# Designing a minibinder for a thioredoxin family protein

The target is a thioredoxin family protein from a Gemmatimonadota bacterium.

Target sequence: MKSCSVELVYFSGCPNAGLARDNIRAALLEVGRDDRWVEWDQEEAATPARYKPFSSPTVLVNGQDVQDVMGSPGTGMGRSCRAGDTPSVHQIVKAIRGNG

Starting binder sequence: SVFDEFPDAVLYAIEPLPDGRSYGLEFKYPDGRRVNVRVRLSRRQARRIARELARAPDGTLTIREAARLA

The two are predicted to dock like this:
């Protein structure tokens, strides 16, 4: 099976970033393919500009937002920290398997 | 080893995971990119790394330092 790229985009102080990390970790364990992911802090100056418009937290699998279905892309606000916006283990697993 | 995969990074955190045998290692690159990796370590290895992270003046270990401790 091919490895895939998993990225977490968040801003410092977002209370849901920790849950997103836990969900990524659980998803990777469930799939059993990869043991790592990359994180980008939206408040860090060095973070590439393309990551700044995403809501926090966003999980990308091979560059695609795992929640990007039926016209629900990131809003470009970068400030959403509502619990309902946190990518679930199921969404992440589906994205990883859908790319493999 | 896992440390050879991140040649320009520093290790800045280690976190025990629920299975009691794995740890999350957190690496940071000069360009601000961060990487989280799940690694199997003995408790003794993890304690050495955590202790040296706590003692480090800037809170980080070089890849060479971390590899020596593991």
């Amino acid at each position: 099976m091919k490895s895939c790229s998993v990225e977490l985009v968040y801003f410092s102080g977002c209370p849901n970033a920790g849950l997103a990390r836990d969900n990524i970790r659980a998803a990777l364990l469930e799939v059993g393919r990869d043991d790592r992911w990359v994180e980008w802090d939206q408040e860090e100056a060095a973070t590439p500009a393309r990551y700044k418009p995403f809501s926090s937290p966003t999980v990308l699998v091979n560059g695609q937002d795992v929640q990007d279905v039926m016209g629900s892309p990131g809003t470009g606000m970068g400030r959403s920290c509502r619990a309902g916006d946190t990518p679930s283990v199921h969404q992440i697993v589906k994205a990883i398997r859908g790319n493999g | 080893s896992v440390f050879d995969e991140f040649p320009d990074a520093v290790l800045y955190a280690i976190e025990p995971l629920p299975d009691g045998r794995s740890y999350g290692l957190e690496f940071k690159y000069p360009d601000g990119r961060r990487v989280n990796v799940r690694v199997r370590l003995s408790r003794r290895q993890a304690r050495r790394i955590a202790r040296e992270l706590a003692r480090a003046p800037d809170g980080t270990l070089t890849i060479r330092e971390a590899a020596r401790l593991a």

All structures and binding effects here are inferred by computation, not observed in experiments.

## Round 1

Do the binder changes Glu5Tyr and Arg38Tyr improve, impair or maintain binding relative to the baseline, our best design so far? They likely impair it severely. In the starting design, loop residue Glu5 forms a salt bridge with target Arg36. Arg38, on the binder's third strand, rests against target Leu29 and Asp35 and makes a backbone hydrogen bond to the latter. Tyrosine replaces neither charge, and no reliable complex emerges.

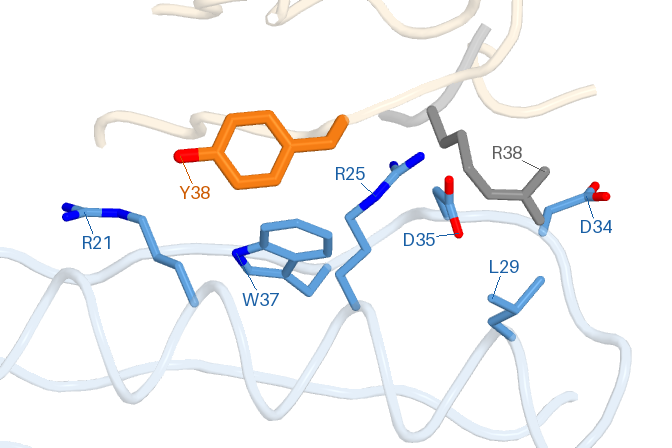
Arg38Tyr near target Arg25, Leu29 and Asp35, with the old side chain gray, the new one orange and target residues blue. In every panel, a dashed line is a polar contact in that particular model; the text goes by what most predictions agree on, which may be fewer bonds.

## Round 2

Would the binder bind better or worse after Asn36Tyr and Val37Glu? Much worse, the prediction says. On the third strand, Asn36 pairs its backbone with target Trp37 and hydrogen-bonds to target Glu39, while Val37 leans on target Arg36. Added bulk and charge may disturb this pairing, but the variant's placement is too uncertain to tell.

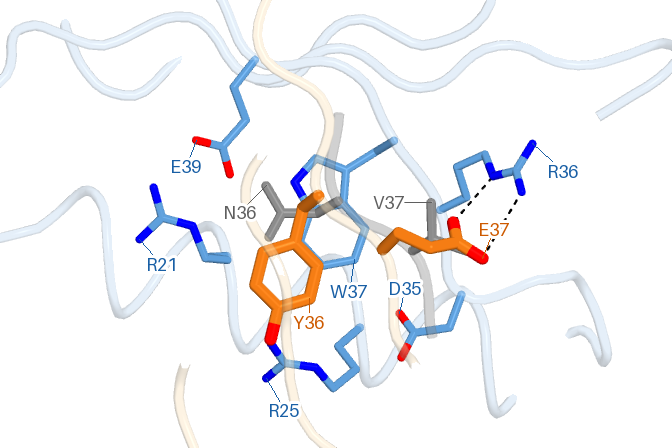
Asn36Tyr and Val37Glu near target Arg36, Trp37 and Glu39.

## Round 3

Would the Asp31Tyr, Arg34Asn variant bind less well than the baseline? Yes, predicted binding falls sharply, with no dependable pose. The binder's loop residue Asp31 only grazes target Ala46. Its third-strand Arg34 hydrogen-bonds to target Tyr10, pairs backbones with Glu39 and forms a salt bridge with Glu44. Asparagine is shorter and neutral, but we cannot single it out.

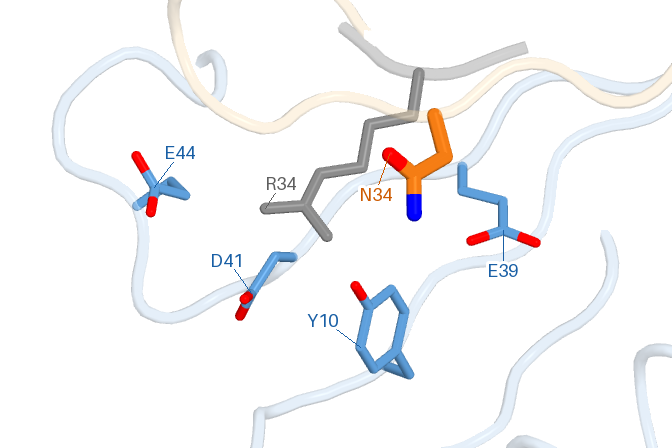
Arg34Asn near target Tyr10, Glu39 and Glu44.

## Round 4

Is this binder improved by Arg33Gln and Val37Glu? It appears not; predicted binding worsens greatly and the pose becomes uncertain. The binder's Arg33, also on the third strand, lies against target Val38 and Trp40, and arginine's flat, charged tip suits an aromatic ring. Still, Val37Glu has now featured in two large losses, making it a suspect too.

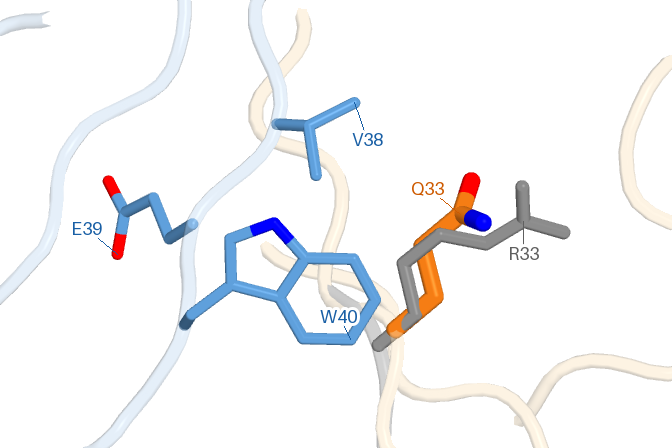
Arg33Gln near target Val38 and Trp40.

## Round 5

Is it correct to say that the Val10Thr, Arg43Pro variant outperforms the baseline? No, predicted binding is on par. These positions, on the binder's first strand and first helix, have no lasting target contact before or after. The starting design remains the baseline.

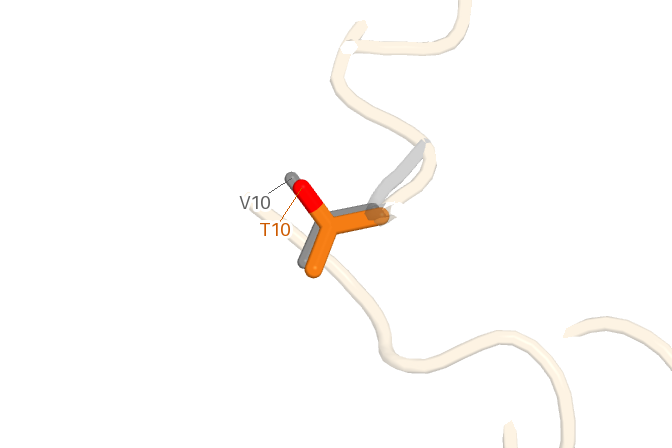
Val10Thr, with no target residue close enough to draw.

## Round 6

What is your estimate for Glu5Leu with Phe6Val: improved, impaired or maintained binding? Likely much impaired, with no trustworthy pose. Leucine cannot form the binder's salt bridge to target Arg36, and valine shrinks the neighboring Phe6, which brushes that same arginine. The loop may help anchor the binder.

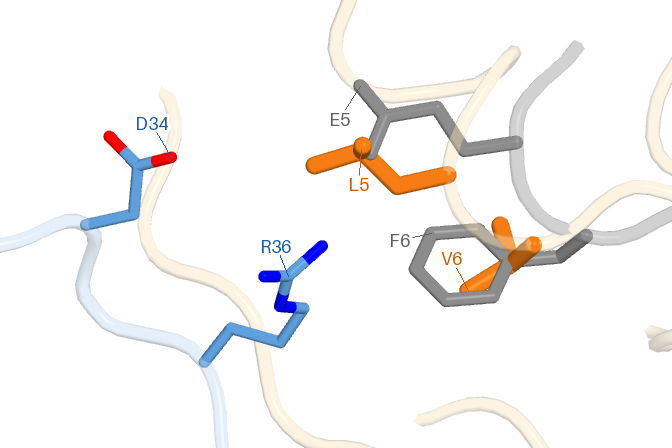
Glu5Leu and Phe6Val near target Asp34 and Arg36.

## Round 7

Would binding be better or worse after Glu5Gly and Arg38Asn? Worse, according to the prediction. Binder Asn38 keeps the backbone bond to target Asp35 and the contact with Leu29, and adds a hydrogen bond to Arg25. Binder Phe6 and Val37 also gain packing. But Gly5 gives up the salt bridge to target Arg36, which may outweigh these gains.

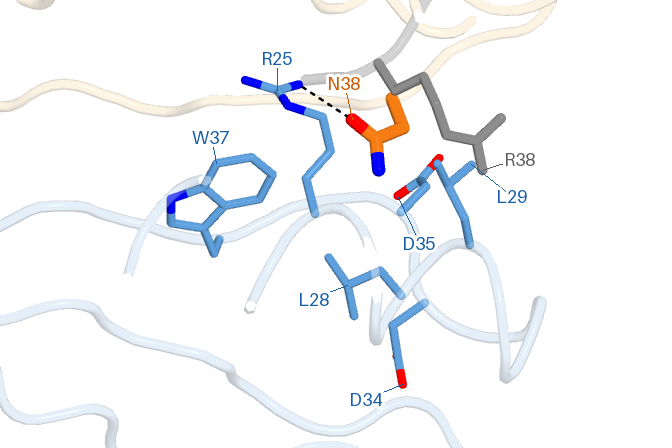
Arg38Asn near target Arg25, Leu29 and Asp35.

## Round 8

Would the Arg34Lys, Asn36Ile variant bind less well than the baseline? Yes, it is expected to. Both backbone pairings survive, and binder Lys34 still hydrogen-bonds to target Tyr10, though the salt bridge to Glu44 goes. Binder Arg38 also leaves target Leu29. Binder Ile36 touches target Trp37 and Glu39 but cannot hydrogen-bond through its side chain, plausibly a poor trade beside a carboxylate.

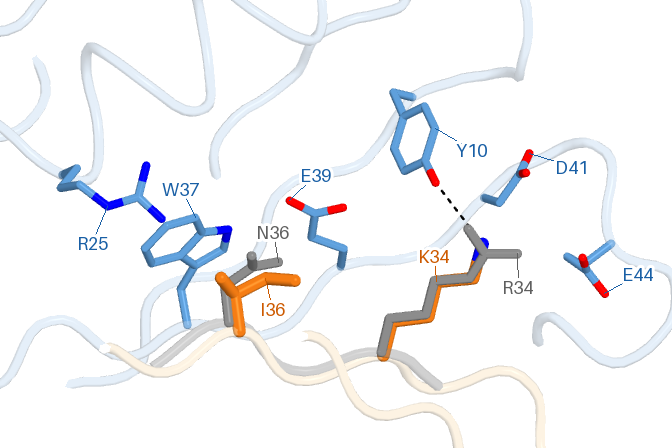
Arg34Lys and Asn36Ile near target Tyr10, Trp37, Glu39 and Glu44.

## Round 9

Do Leu17Lys and Arg38Ile improve this binder? It appears not; modelled binding worsens. Binder Ile38 keeps its backbone bond to target Asp35 and nestles against Arg25, Leu29 and Trp37. In a binder loop, however, Lys17 inherits leucine's contact with target Arg25, bringing two positive charges together. Repulsion may contribute to the loss.

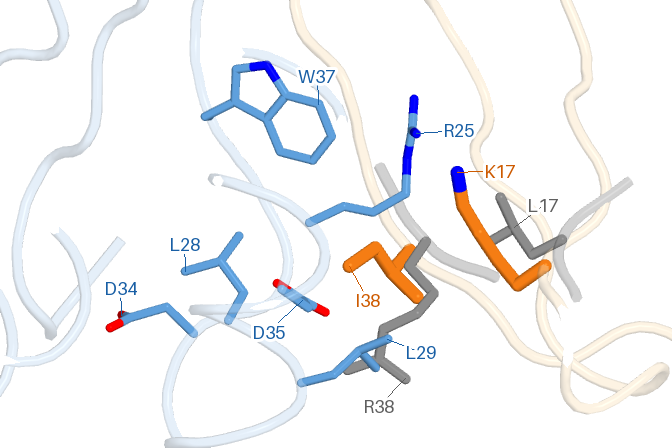
Arg38Ile and Leu17Lys near target Arg25, Leu29 and Trp37.

## Round 10

Can we say that the Val35Ala, Arg38Lys variant outperforms the baseline? No, it is predicted to underperform badly, without a credible pose. Binder Val35 only skims target Arg36, Trp37 and Val38, but alanine favors strands less and might loosen the third strand. Lys38 preserves the charge, so charge there is evidently not enough to protect this variant.

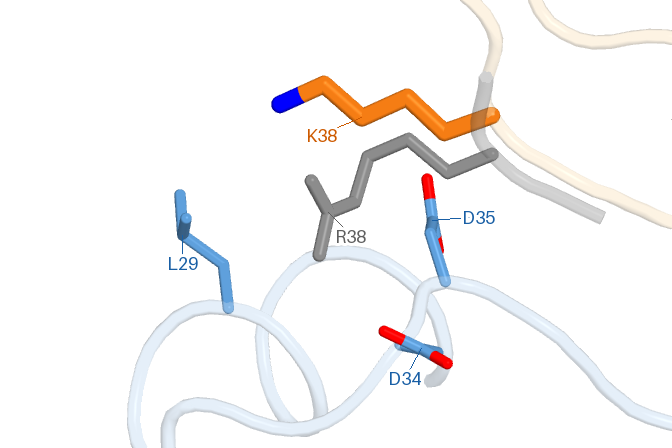
Arg38Lys near target Leu29, Asp34 and Asp35.

## Round 11

Do Phe6Val and Arg33Glu improve, impair or maintain binding? They likely impair it greatly, and the binder cannot be placed reliably. Its loop loses the aromatic ring near target Arg36, while the side chain against target Val38 and Trp40 turns negative. Both positions figured in earlier large losses, and either could be responsible.

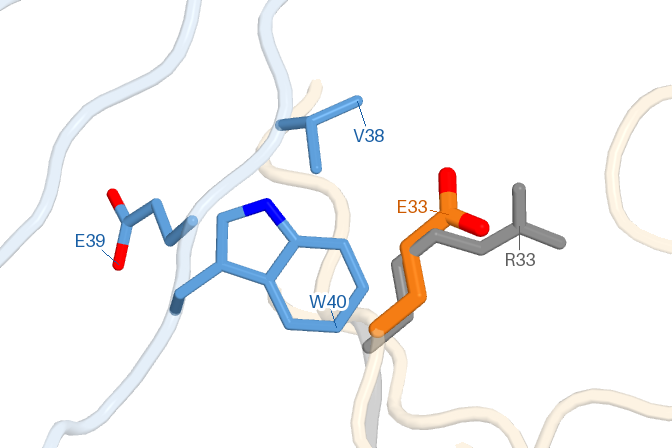
Arg33Glu near target Val38, Glu39 and Trp40.

## Round 12

Would the binder do better or worse after Leu17Phe and Pro18Ala? Better, by prediction. In this binder loop, Phe17 retains the contact with target Arg25, now offering an aromatic face to its positive charge, and Ala18 just reaches target Leu29. Binder Glu15 and Glu26 also engage Arg25, the latter through a salt bridge, while binder Asp19 meets Leu29. The loop seems to fit the target helix more closely. Both changes enter the baseline.

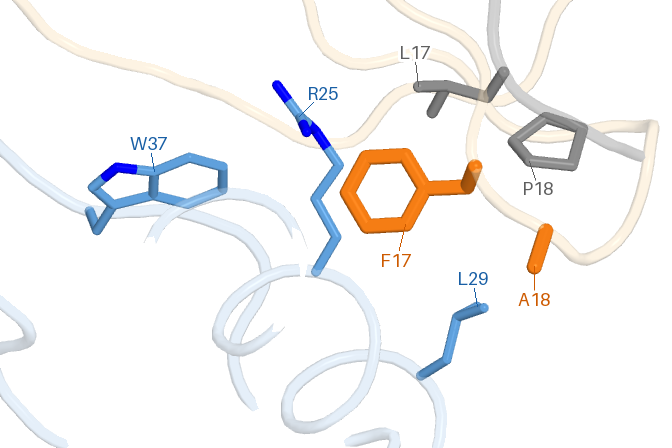
Leu17Phe and Pro18Ala near target Arg25, Leu29 and Trp37.

## Round 13

Would the Pro16Ser, Phe17Met variant bind less well than this new baseline? Yes, far less well in the prediction, with no convincing pose. Pro16, on the binder's first strand, barely reaches target Arg25, but its rigidity may position Phe17 against it. This variant surrenders both that rigidity and the aromatic ring.

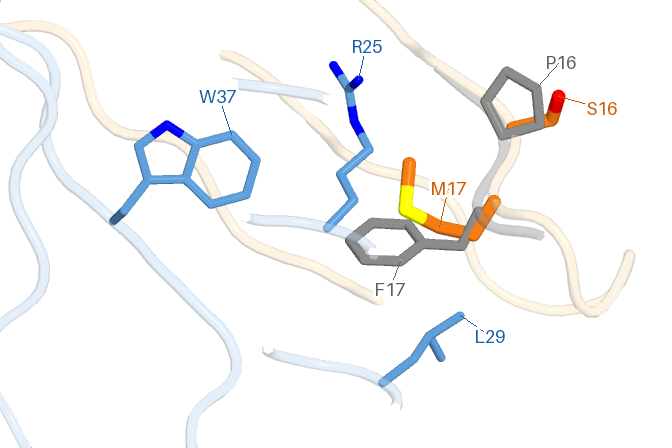
Phe17Met and Pro16Ser near target Arg25, Leu29 and Trp37, with the variant laid onto the earlier design's pose.

## Round 14

Is the binder improved by Arg34Val and Arg44Ala? It appears not; predicted binding hardly moves. Binder Val34 loses the hydrogen bond to target Tyr10 but keeps the backbone pairing with Glu39 and packs against it. Binder Glu26 comes near that like-charged Glu39, while position 44, in the first helix, stays clear of the target. Arg34's side chain thus looks dispensable, though the baseline is unchanged.

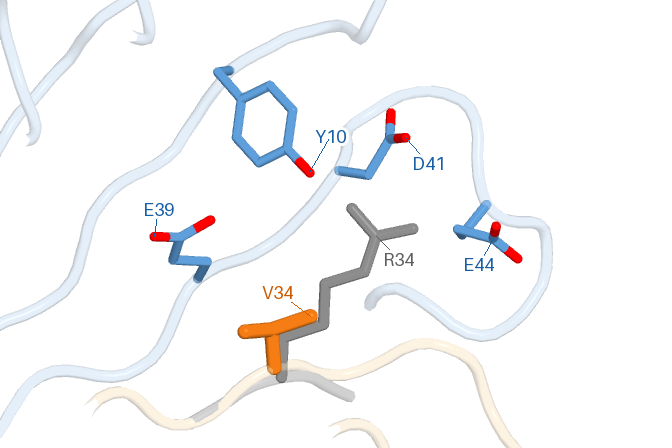
Arg34Val near target Tyr10, Glu39 and Glu44.

## Round 15

Is it correct that the Pro16Glu, Arg34Leu variant outperforms the baseline? No, it is expected to underperform. Binder Leu34 meets target Glu39 just as valine did, while Glu16 loses proline's faint contact with target Arg25. Losing the proline may be the cost, or leucine may suit the strand less than valine.

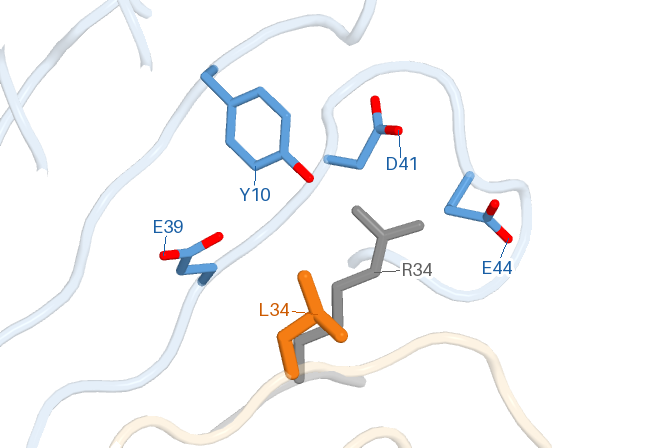
Arg34Leu near target Tyr10, Glu39 and Glu44.

## Round 16

How would you judge Gly24Ser with Arg64Glu: do they improve, impair or maintain binding? They likely improve it. On the binder's second strand, Gly24 has no stable target contact, whereas serine hydrogen-bonds to target Arg25 and sits against Trp37. Position 64, in the second helix, stays off the interface. Serine is the more plausible cause, though it is not tested alone. Both changes join the baseline.

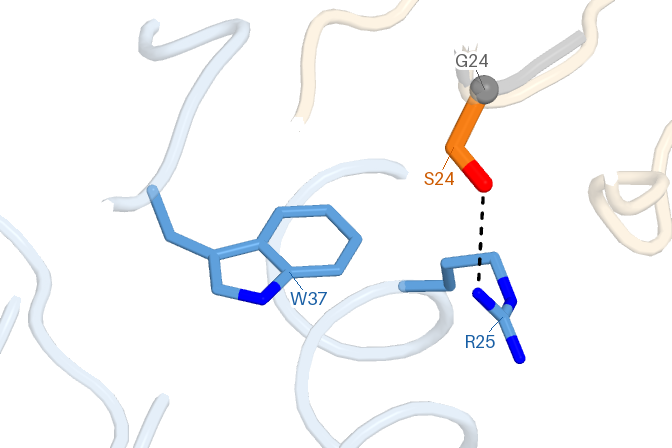
Gly24Ser near target Arg25 and Trp37.

## Round 17

Would binding be better or worse after Tyr12Arg and Arg34Val? Better, as computed. First-strand position 12 trades a slight touch on target Glu39 for one on target Tyr10. Binder Val34 keeps the backbone pairing and packs against target Glu39, giving up the hydrogen bond to Tyr10 and this baseline's salt bridges to Asp41 and Glu44. The contacts do not explain the gain, and with a different partner in round 14, Arg34Val brought none. Both changes are carried forward.

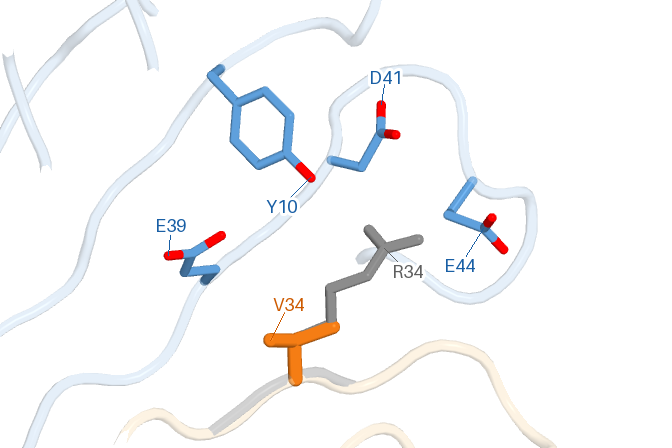
Arg34Val near target Tyr10, Glu39, Asp41 and Glu44.

## Round 18

Would the Phe17Leu, Val34Arg variant bind less well than the baseline? Yes, predicted binding drops steeply. Binder Arg34 regains its bonds to target Tyr10, Asp41 and Glu44, binder Lys28 adds a salt bridge to Glu44, and binder Arg33 regains target Val38. Leu17 still touches target Arg25, but binder Glu15, Asp19 and Ser24 lose their packing on Arg25, Leu29 and Trp37, respectively. That patch may matter more than the added salt bridges.

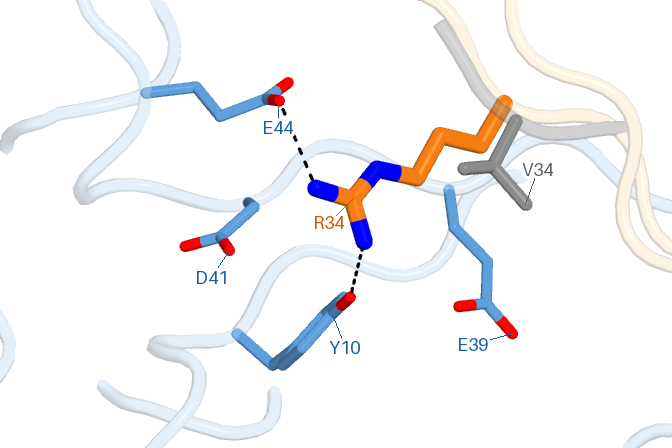
Val34Arg near target Tyr10, Glu39, Asp41 and Glu44.

## What this target wants

The best design comes from round 17 and carries Tyr12Arg, Leu17Phe, Pro18Ala, Gly24Ser, Arg34Val and Arg64Glu. It has a confidently modelled interface and is predicted to bind far better than the start.

Final binder sequence: SVFDEFPDAVLRAIEPFADGRSYSLEFKYPDGRVVNVRVRLSRRQARRIARELARAPDGTLTIEEAARLA

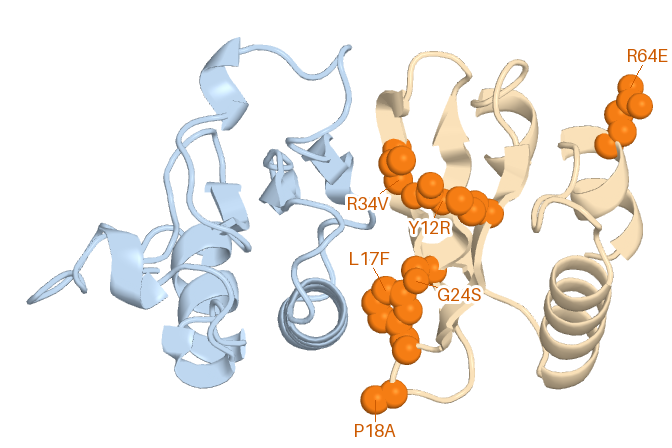
The whole final complex, with the target pale blue, the binder pale orange and side chains that differ from the start as orange spheres.

The predictions favor a binder strand that pairs, through positions 34, 36 and 38, with the backbone of target Glu39, Trp37 and Asp35. Along it, they favor Arg33 against target Trp40, a strand-friendly valine at 34, a small polar Asn36 bonded to target Glu39, Val37 against target Arg36, and Arg38 beside target Asp35. The binder's acidic Glu5 complements target Arg36.

They also favor close packing around target Arg25, Leu29 and Trp37. The binder supplies this through an aromatic Phe17 next to a rigid Pro16, a small hydrogen-bonding Ser24, and contacts from Glu15 and Asp19.

Since every change comes paired with another, these individual preferences remain inferences. The predictions argue against putting positive charge at binder position 17, making 37 acidic, shrinking Phe6, replacing Glu5, Pro16, Arg33, Asn36 or Arg38, and pursuing salt bridges to target Asp41 and Glu44 at the expense of packing around Arg25.